Designing a minibinder against the ferritin-like metal-binding protein YciE

This site on YciE poses a problem of mixed chemistry. Leucines, prolines and aromatic rings lie among polar side chains and exposed backbone, so a binder has to cover greasy surface while satisfying the polar groups it buries.

Target sequence: MSQLNLETPEDLLRFQLRTAMTMEEDSLAALGELSEAAQSPDIKKLFRHHADETKEQIENLKKVFQLLEVPESTAASPSTKGISKQAESLIARSAPALRDQVTLSAALGNEHYEMAAYEGLILPVTAMGATEALKLLEANREQEVHTSEELSTRLKELVG

Starting binder, 63 residues: QVDKEILKYWLVQDYADYRIANGTDGEPATPAEVEKFIDLLKKLYGKYLSEEEFDEVRAALLS

The predicted pose of the binder on its target:
């Protein structure tokens, strides 16, 4: 069984890019489940709109792999699987009347994790001077920031 | 502007993912393993995090 050895900073960045692909794939799958679980049509629509944005983000990550001359691949990320699994469990334990706030809260937590991951990618890519890859990563991060603001606003409306 | 707290949080999670990918998550992290990872982090993030901030990450990885 080969062991993954991160010997160089480039190896670490490649690993981080691969886990980011898994992160977005997990997010896309989770958004489908959140849309099904949410009760309000406007919240279902919000999740489906963000699912479309997530597909765009996956395409942008593929371009980042290409621009950085890294073979496109994925790497397991138990961190993002754990987030998805906790959300799934909580939704299953929630009465339908609670599902709008439960799904919004779960999505908000996921968005904050993704914003952190993009920060982790953006900093070394900036230092490399890889301007085109940086633009794509920044575009993805900006979509996540905007989505987190929408989720937070809607959650406030529900509970306020 | 760099959000140092969220970056440090994510780097700890990134290490956990790395250990699982390496098959070493079933054992306590050794100081040598952690120091190797911190050295790589300094090469990627040394312009953005201080030595003190790297010390915080190291402590979290060893806890």
């Amino acid at each position: 069984m080969s062991q993954l050895n991160l010997e160089t900073p480039e190896d670490l960045l490649r690993f981080q890019l691969r886990t980011a692909m898994t992160m977005e794939e997990d997010s896309l799958a989770a958004l489908g489940e959140l849309s099904e679980a949410a009760q309000s049509p406007d919240i279902k629509k919000l999740f489906r709109h963000h699912a479309d944005e997530t597909k765009e983000q996956i395409e942008n990550l593929k371009k980042v792999f290409q621009l950085l001359e890294v073979p496109e691949s994925t790497a397991a990320s138990p961190s993002t699987k754990g987030i998805s699994k906790q959300a799934e469990s909580l939704i299953a334990r929630s009465a339908p009347a609670l599902r709008d706030q439960v799904t919004l809260s779960a999505a908000l937590g996921n968005e904050h994790y993704e914003m952190a991951a993009y920060e982790g990618l953006i900093l070394p890519v900036t230092a490399m001077g890889a301007t085109e890859a940086l633009k794509l990563l920044e575009a993805n991060r900006e979509q996540e920031v905007h989505t987190s603001e929408e989720l937070s606003t809607r959650l406030k409306e529900l509970v306020g | 502007q760099v959000d140092k707290e969220i970056l440090k949080y994510w780097l700890v999670q990134d290490y956990a993912d790395y250990r699982i990918a390496n098959g070493t998550d079933g054992e306590p992290a050794t100081p040598a393993e952690v120091e190797k990872f911190i050295d790589l982090l300094k090469k990627l993030y040394g312009k953005y995090l201080s030595e003190e901030e790297f010390d915080e990450v190291r402590a979290a990885l060893l806890s």

All structures and binding outcomes here come from computation, and none from experiment. Each variant is compared with the baseline, the best design so far, and its substitutions carry forward only if it improves on that design. Residues belong to the binder unless marked as the target's.

1. Q13H changes a helix 1 residue lying against target Y113, and L40M a helix 2 residue touching target L6, T8 and P9. The pair likely makes a tighter binder and becomes the baseline. H13 keeps its contact and adds a backbone hydrogen bond with target S79, while M40 covers target E7, T8, P9 and L12. Either could supply the gain.

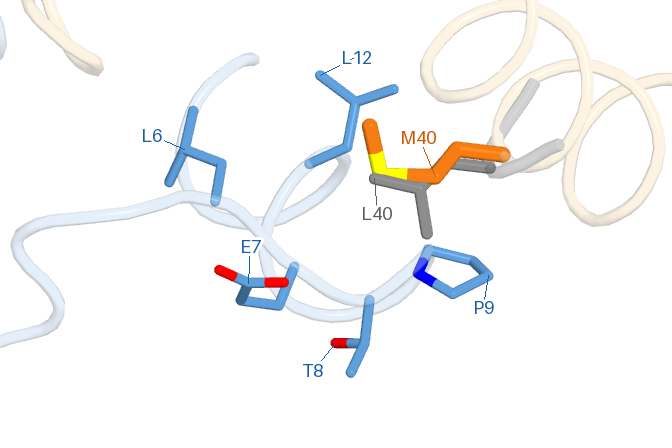
L40M, with the old side chain gray, the new one orange, and target L6, E7, T8, P9 and L12 blue. The close-ups each come from a single predicted structure, whose polar contacts are dashed; some don't hold up in repeat predictions, and the text doesn't count them.

2. I6L alters a helix 1 contact with target M115 and A116, and L41K a helix 2 residue that grazes target L12. In this model, they appear to leave the binder far worse at binding. No reliable pose emerges. A lysine might disturb the binder's own packing, but that is conjecture.

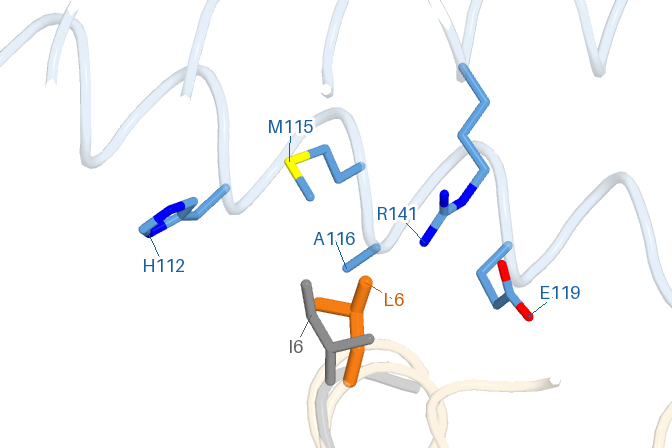
I6L laid onto the baseline pose, near target H112, M115, A116 and E119.

3. Q1W, I6Q, L7V and I20V come together. Q1 skims target E119, I6 touches target M115 and A116, L7 brushes target G120 and L123, and I20 rests on target P78. Once they are introduced, the predicted interaction weakens sharply. The binder cannot be placed with confidence, so contacts identify no culprit.

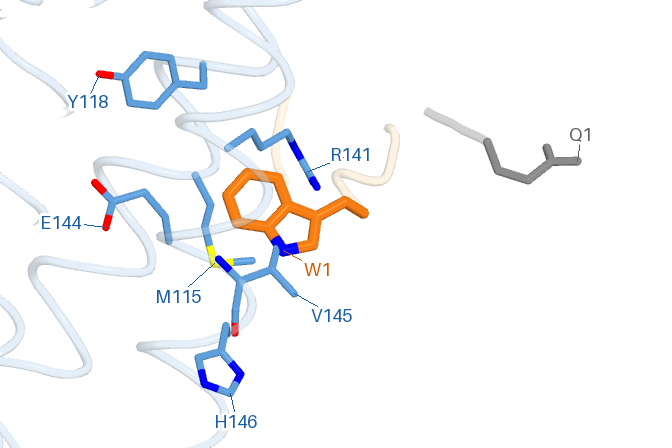
Q1W laid onto the baseline pose, near target M115, Y118, R141 and V145.

4. L44F enlarges a helix 2 residue sitting among target P9, L12 and P124. The prediction is that it makes the design bind far worse. F44 trades target L12 for A127, and Y48 loses its hydrogen bond to the target L123 backbone. The ring probably fits poorly enough to displace its neighbours.

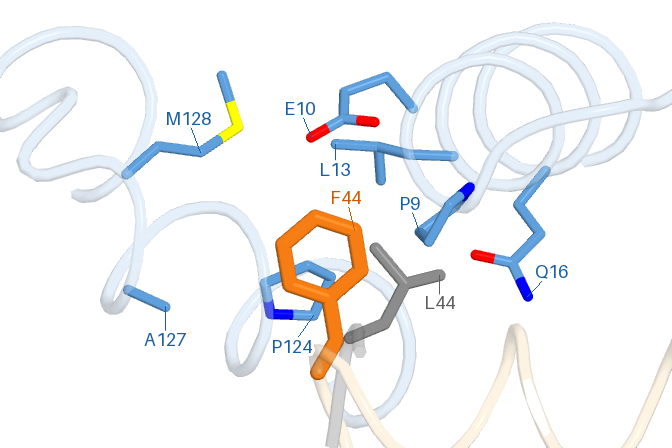
L44F among target P9, L13, P124 and A127.

5. I20E puts a charge against target P78, and M40L reverts the methionine spanning target E7, T8, P9 and L12. Computed affinity turns out lower. E20 gains a salt bridge with target K81, while L40 exchanges target E7 and L12 for L6. An exposed salt bridge may be worth little, though neither substitution is isolated.

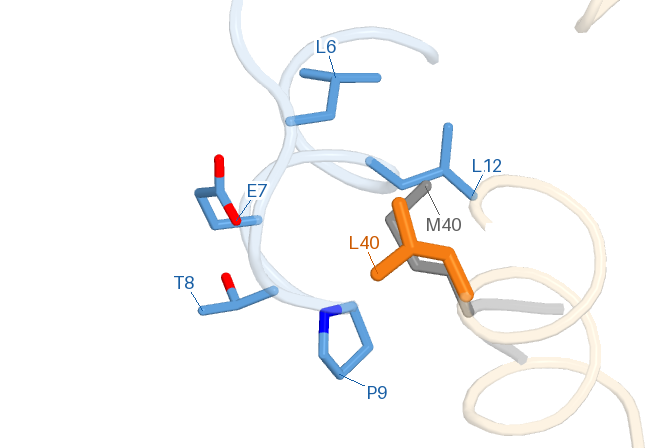
M40L beside target L6, T8, P9 and L12.

6. I20E and M40L return at the same contacts, joined by I6A, which trims the side chain against target M115 and A116, and Y15F, at a position with no steady target contact. The set likely makes a tighter binder and becomes the baseline. A6 still touches target A116, Y9 now reaches it too, and D3 gains a backbone hydrogen bond with target E119. Comparison with variant 5 credits I6A, Y15F or both; a smaller residue 6 may let helix 1 settle closer.

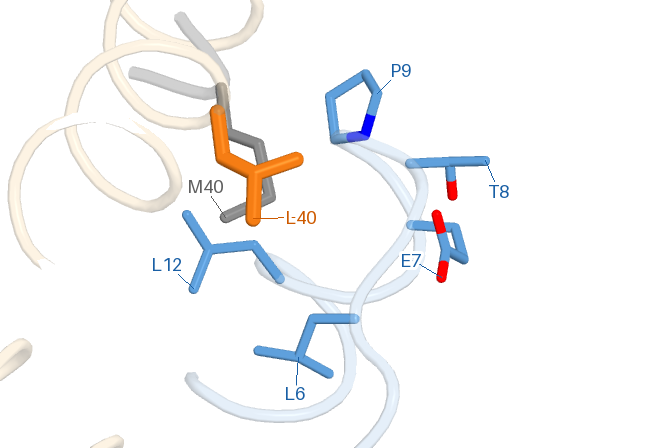
M40L with target residues L6 through P9 and L12.

7. D14N removes the charge from a helix 1 residue hydrogen-bonded to target Q16. In this model, the binder appears no better or worse, so D14 stays. N14 keeps the bond, suggesting that size and hydrogen bonding matter more here than charge.

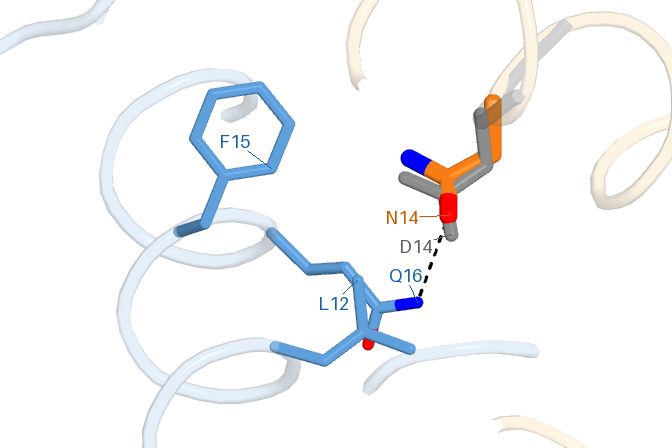
D14N beside target L12, F15 and Q16.

8. L7F, H13Y, A16N and A21Q enlarge four helix 1 residues. L7 grazes target G120 and L123, H13 meets target S79 and Y113, A16 skims target P78 and S79, and A21 touches target L4 and F15. The predicted interaction persists essentially unaltered, and the baseline stands. F7 packs more fully and Q21 adds target L6, but V2, D3 and A6 lose contacts, so gains and losses may cancel.

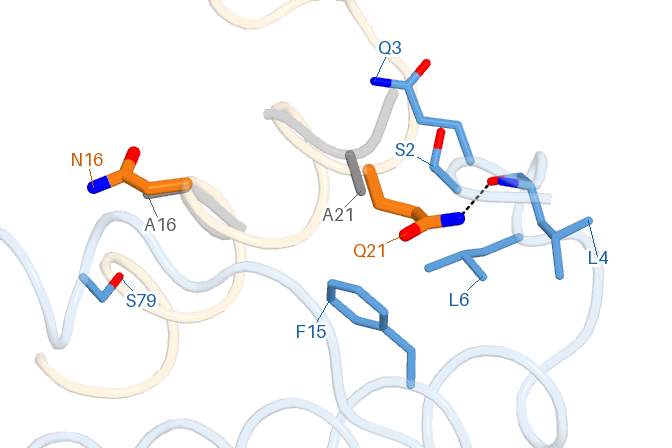
A21Q and A16N near target L4, L6, F15 and S79.

9. W10E replaces the helix 1 ring covering target Q16, Y113, A116, A117 and G120, while F37W enlarges a helix 2 contact with target L12. The design is predicted to bind far worse, and it finds no dependable pose. Burying a carboxylate on that largely nonpolar patch should be costly, although W37 could also cause crowding.

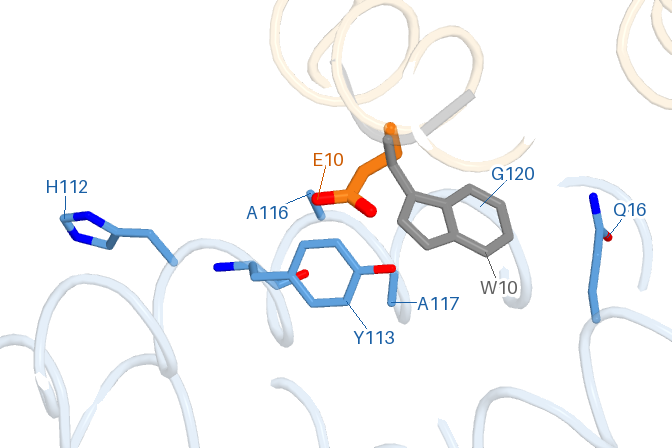
W10E laid onto the baseline pose, facing target Q16, Y113, A116, A117 and G120.

10. E53D shortens a helix 3 residue that has no lasting contact with the target. Predicted affinity turns out higher, and this becomes the baseline. D53 also stays off the interface. L40 picks up target L12, but the contacts do not explain how this substitution would help.

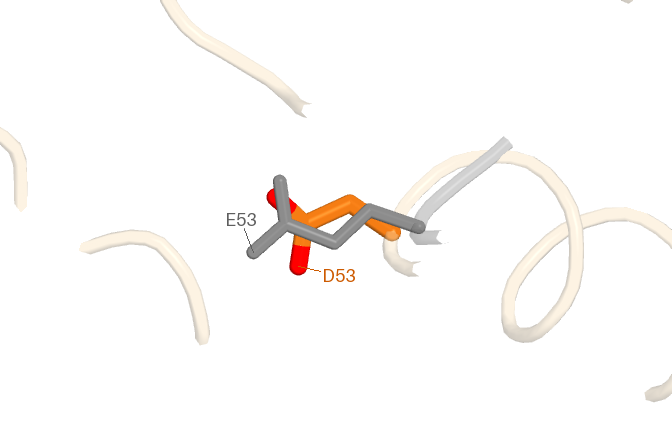
E53D, with no target residue close enough to draw.

11. A6L enlarges the residue against target A116, and D14E lengthens the partner of target Q16. Together they likely make a looser binder. L6 adds target H112 and M115, but E14 loses the hydrogen bond. The extra methylene may misplace the carboxylate, or bulk at position 6 may hinder the fit.

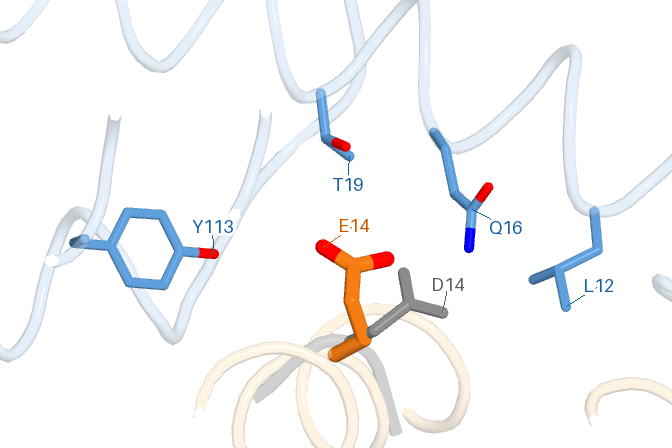
D14E near target L12, Q16, T19 and Y113.

12. D17G removes a helix 1 side chain that hydrogen-bonds to target S77 and S79 and touches target F15 and P78. L40R brings charge to target T8, P9 and L12. In this model, the binder appears far worse at binding, with no trustworthy pose. Lost hydrogen bonds, glycine's flexibility and a buried arginine are all plausible causes.

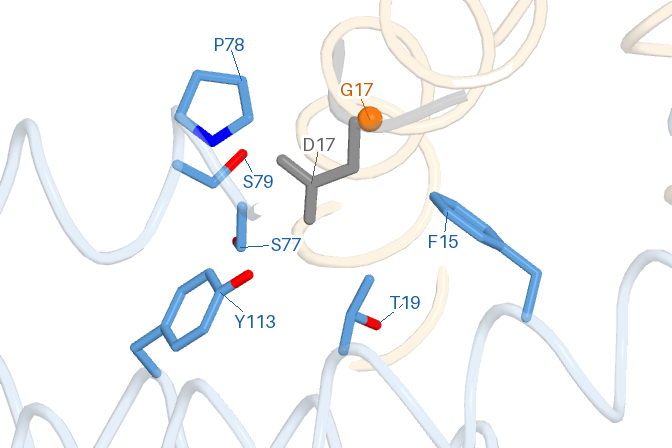
D17G laid onto the baseline pose, near target F15, S77, P78 and S79.

13. E20V makes the residue against target P78 nonpolar. Once it is introduced, the modelled interaction remains about the same, so E20 stays. V20 touches the same proline, which suggests that this contact does not depend on charge.

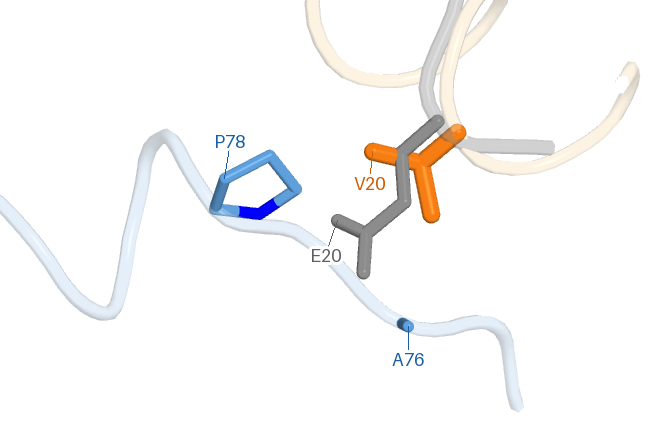
E20V beside target A76 and P78.

14. W10I shrinks the residue covering target Q16, Y113, A116, A117 and G120. Y48Q replaces a loop residue that touches target L123 and hydrogen-bonds to its backbone. The pair is predicted to make the design bind far worse. I10 no longer reaches target Q16 or G120, and Q48 keeps its contact without the bond. Both aromatic residues may offer reach that their replacements lack.

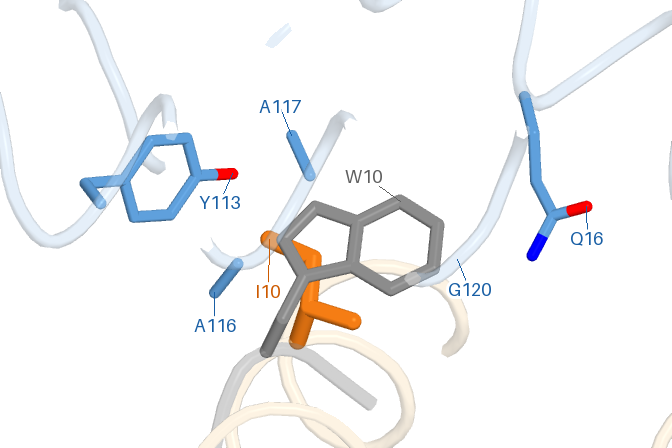
W10I facing target Q16, Y113, A116, A117 and G120.

15. L7I moves the branch point of a side chain that only brushes target E119, G120 and L123. Computed affinity turns out lower. I7 packs more fully on those residues, but D3 loses its backbone hydrogen bond with target E119, and L40 leaves target L12. Branching near the backbone may shift the helix; bulk alone seems an unlikely cause, since variant 8 tolerates phenylalanine.

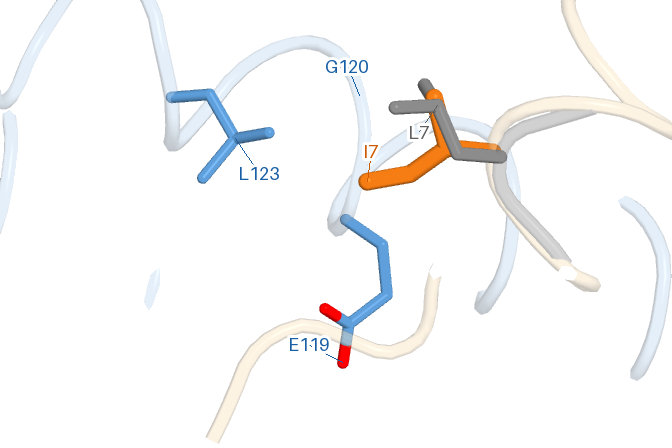
L7I beside target E119, G120 and L123.

16. H13W enlarges the residue against target S79 and Y113, and D17S shortens the partner of target S77 and S79. They likely make a looser binder. W13 keeps the packing without the backbone hydrogen bond, and S17 retains only target F15. The loss of polar bonds around these target serines is the probable cause, though the two substitutions cannot be separated.

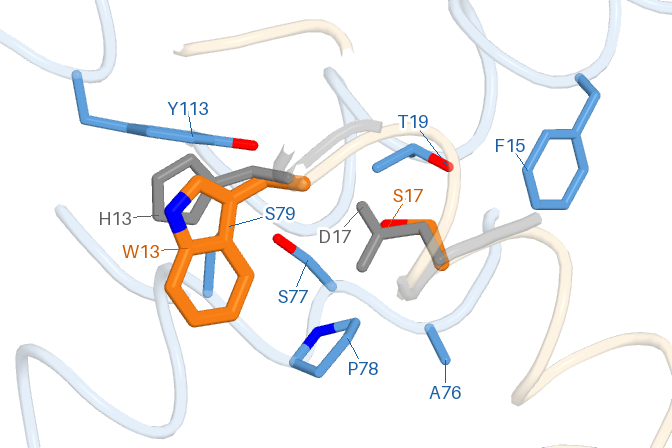
D17S and H13W near target F15, S77, P78, S79 and Y113.

17. Y9S removes a helix 1 ring lying against target Y113 and A116. Once it is introduced, the predicted interaction weakens greatly. S9 makes no steady contact, D3 loses its bond with target E119, and A6 leaves target A116. The tyrosine seems both to cover surface and to seat this end of the helix.

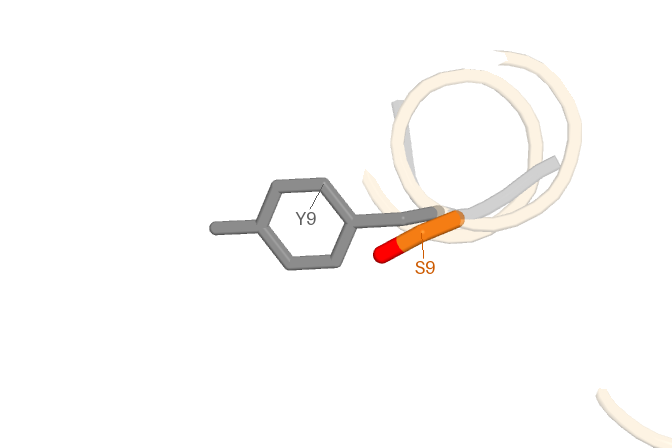
Y9S, with the baseline laid onto the variant's pose and no target residue close enough to draw.

The best design overall is variant 10, which differs from the start by I6A, Q13H, Y15F, I20E and E53D. It is predicted to bind far better than the starting binder, with a confidently modelled interface.

Final sequence: QVDKEALKYWLVHDFADYREANGTDGEPATPAEVEKFIDLLKKLYGKYLSEEDFDEVRAALLS

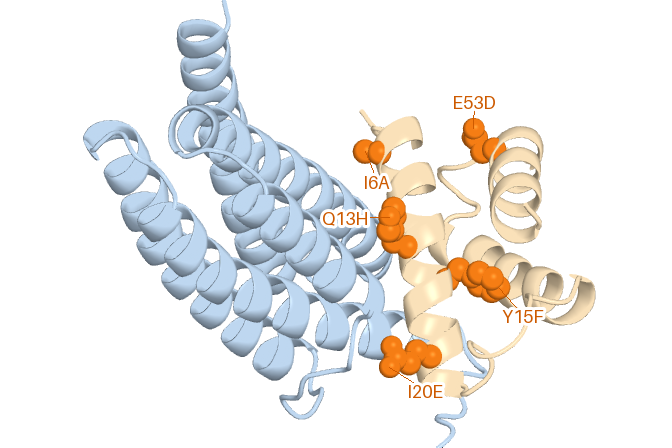
The final complex, with the target pale blue, the binder pale orange, and side chains that differ from the start as orange spheres.

For this target, the predictions favor aromatic residues at binder positions 9 and 10, covering the patch around target Y113 and A116. Further along helix 1, they favor short polar partners: aspartate or asparagine at 14 for target Q16, and aspartate at 17 for target S77 and S79, with histidine at 13 alongside. Helix 2 should offer nonpolar side chains to target P9 and L12, with phenylalanine at 37, leucine or methionine at 40 and leucine at 44. Y45, never varied, and Y48 hydrogen-bond to the target backbone at G120 and L123. Alanine suits position 6, and position 20 accepts glutamate or valine.

Single substitutions argue against serine at 9, phenylalanine at 44 and isoleucine at 7. Combined substitutions argue, less specifically, against replacing W10, D17 or Y48, lengthening D14, or putting charge at 40 or 41. Several variants add contacts without raising predicted affinity, so the models favor preserving the existing hydrogen bonds over adding bulk.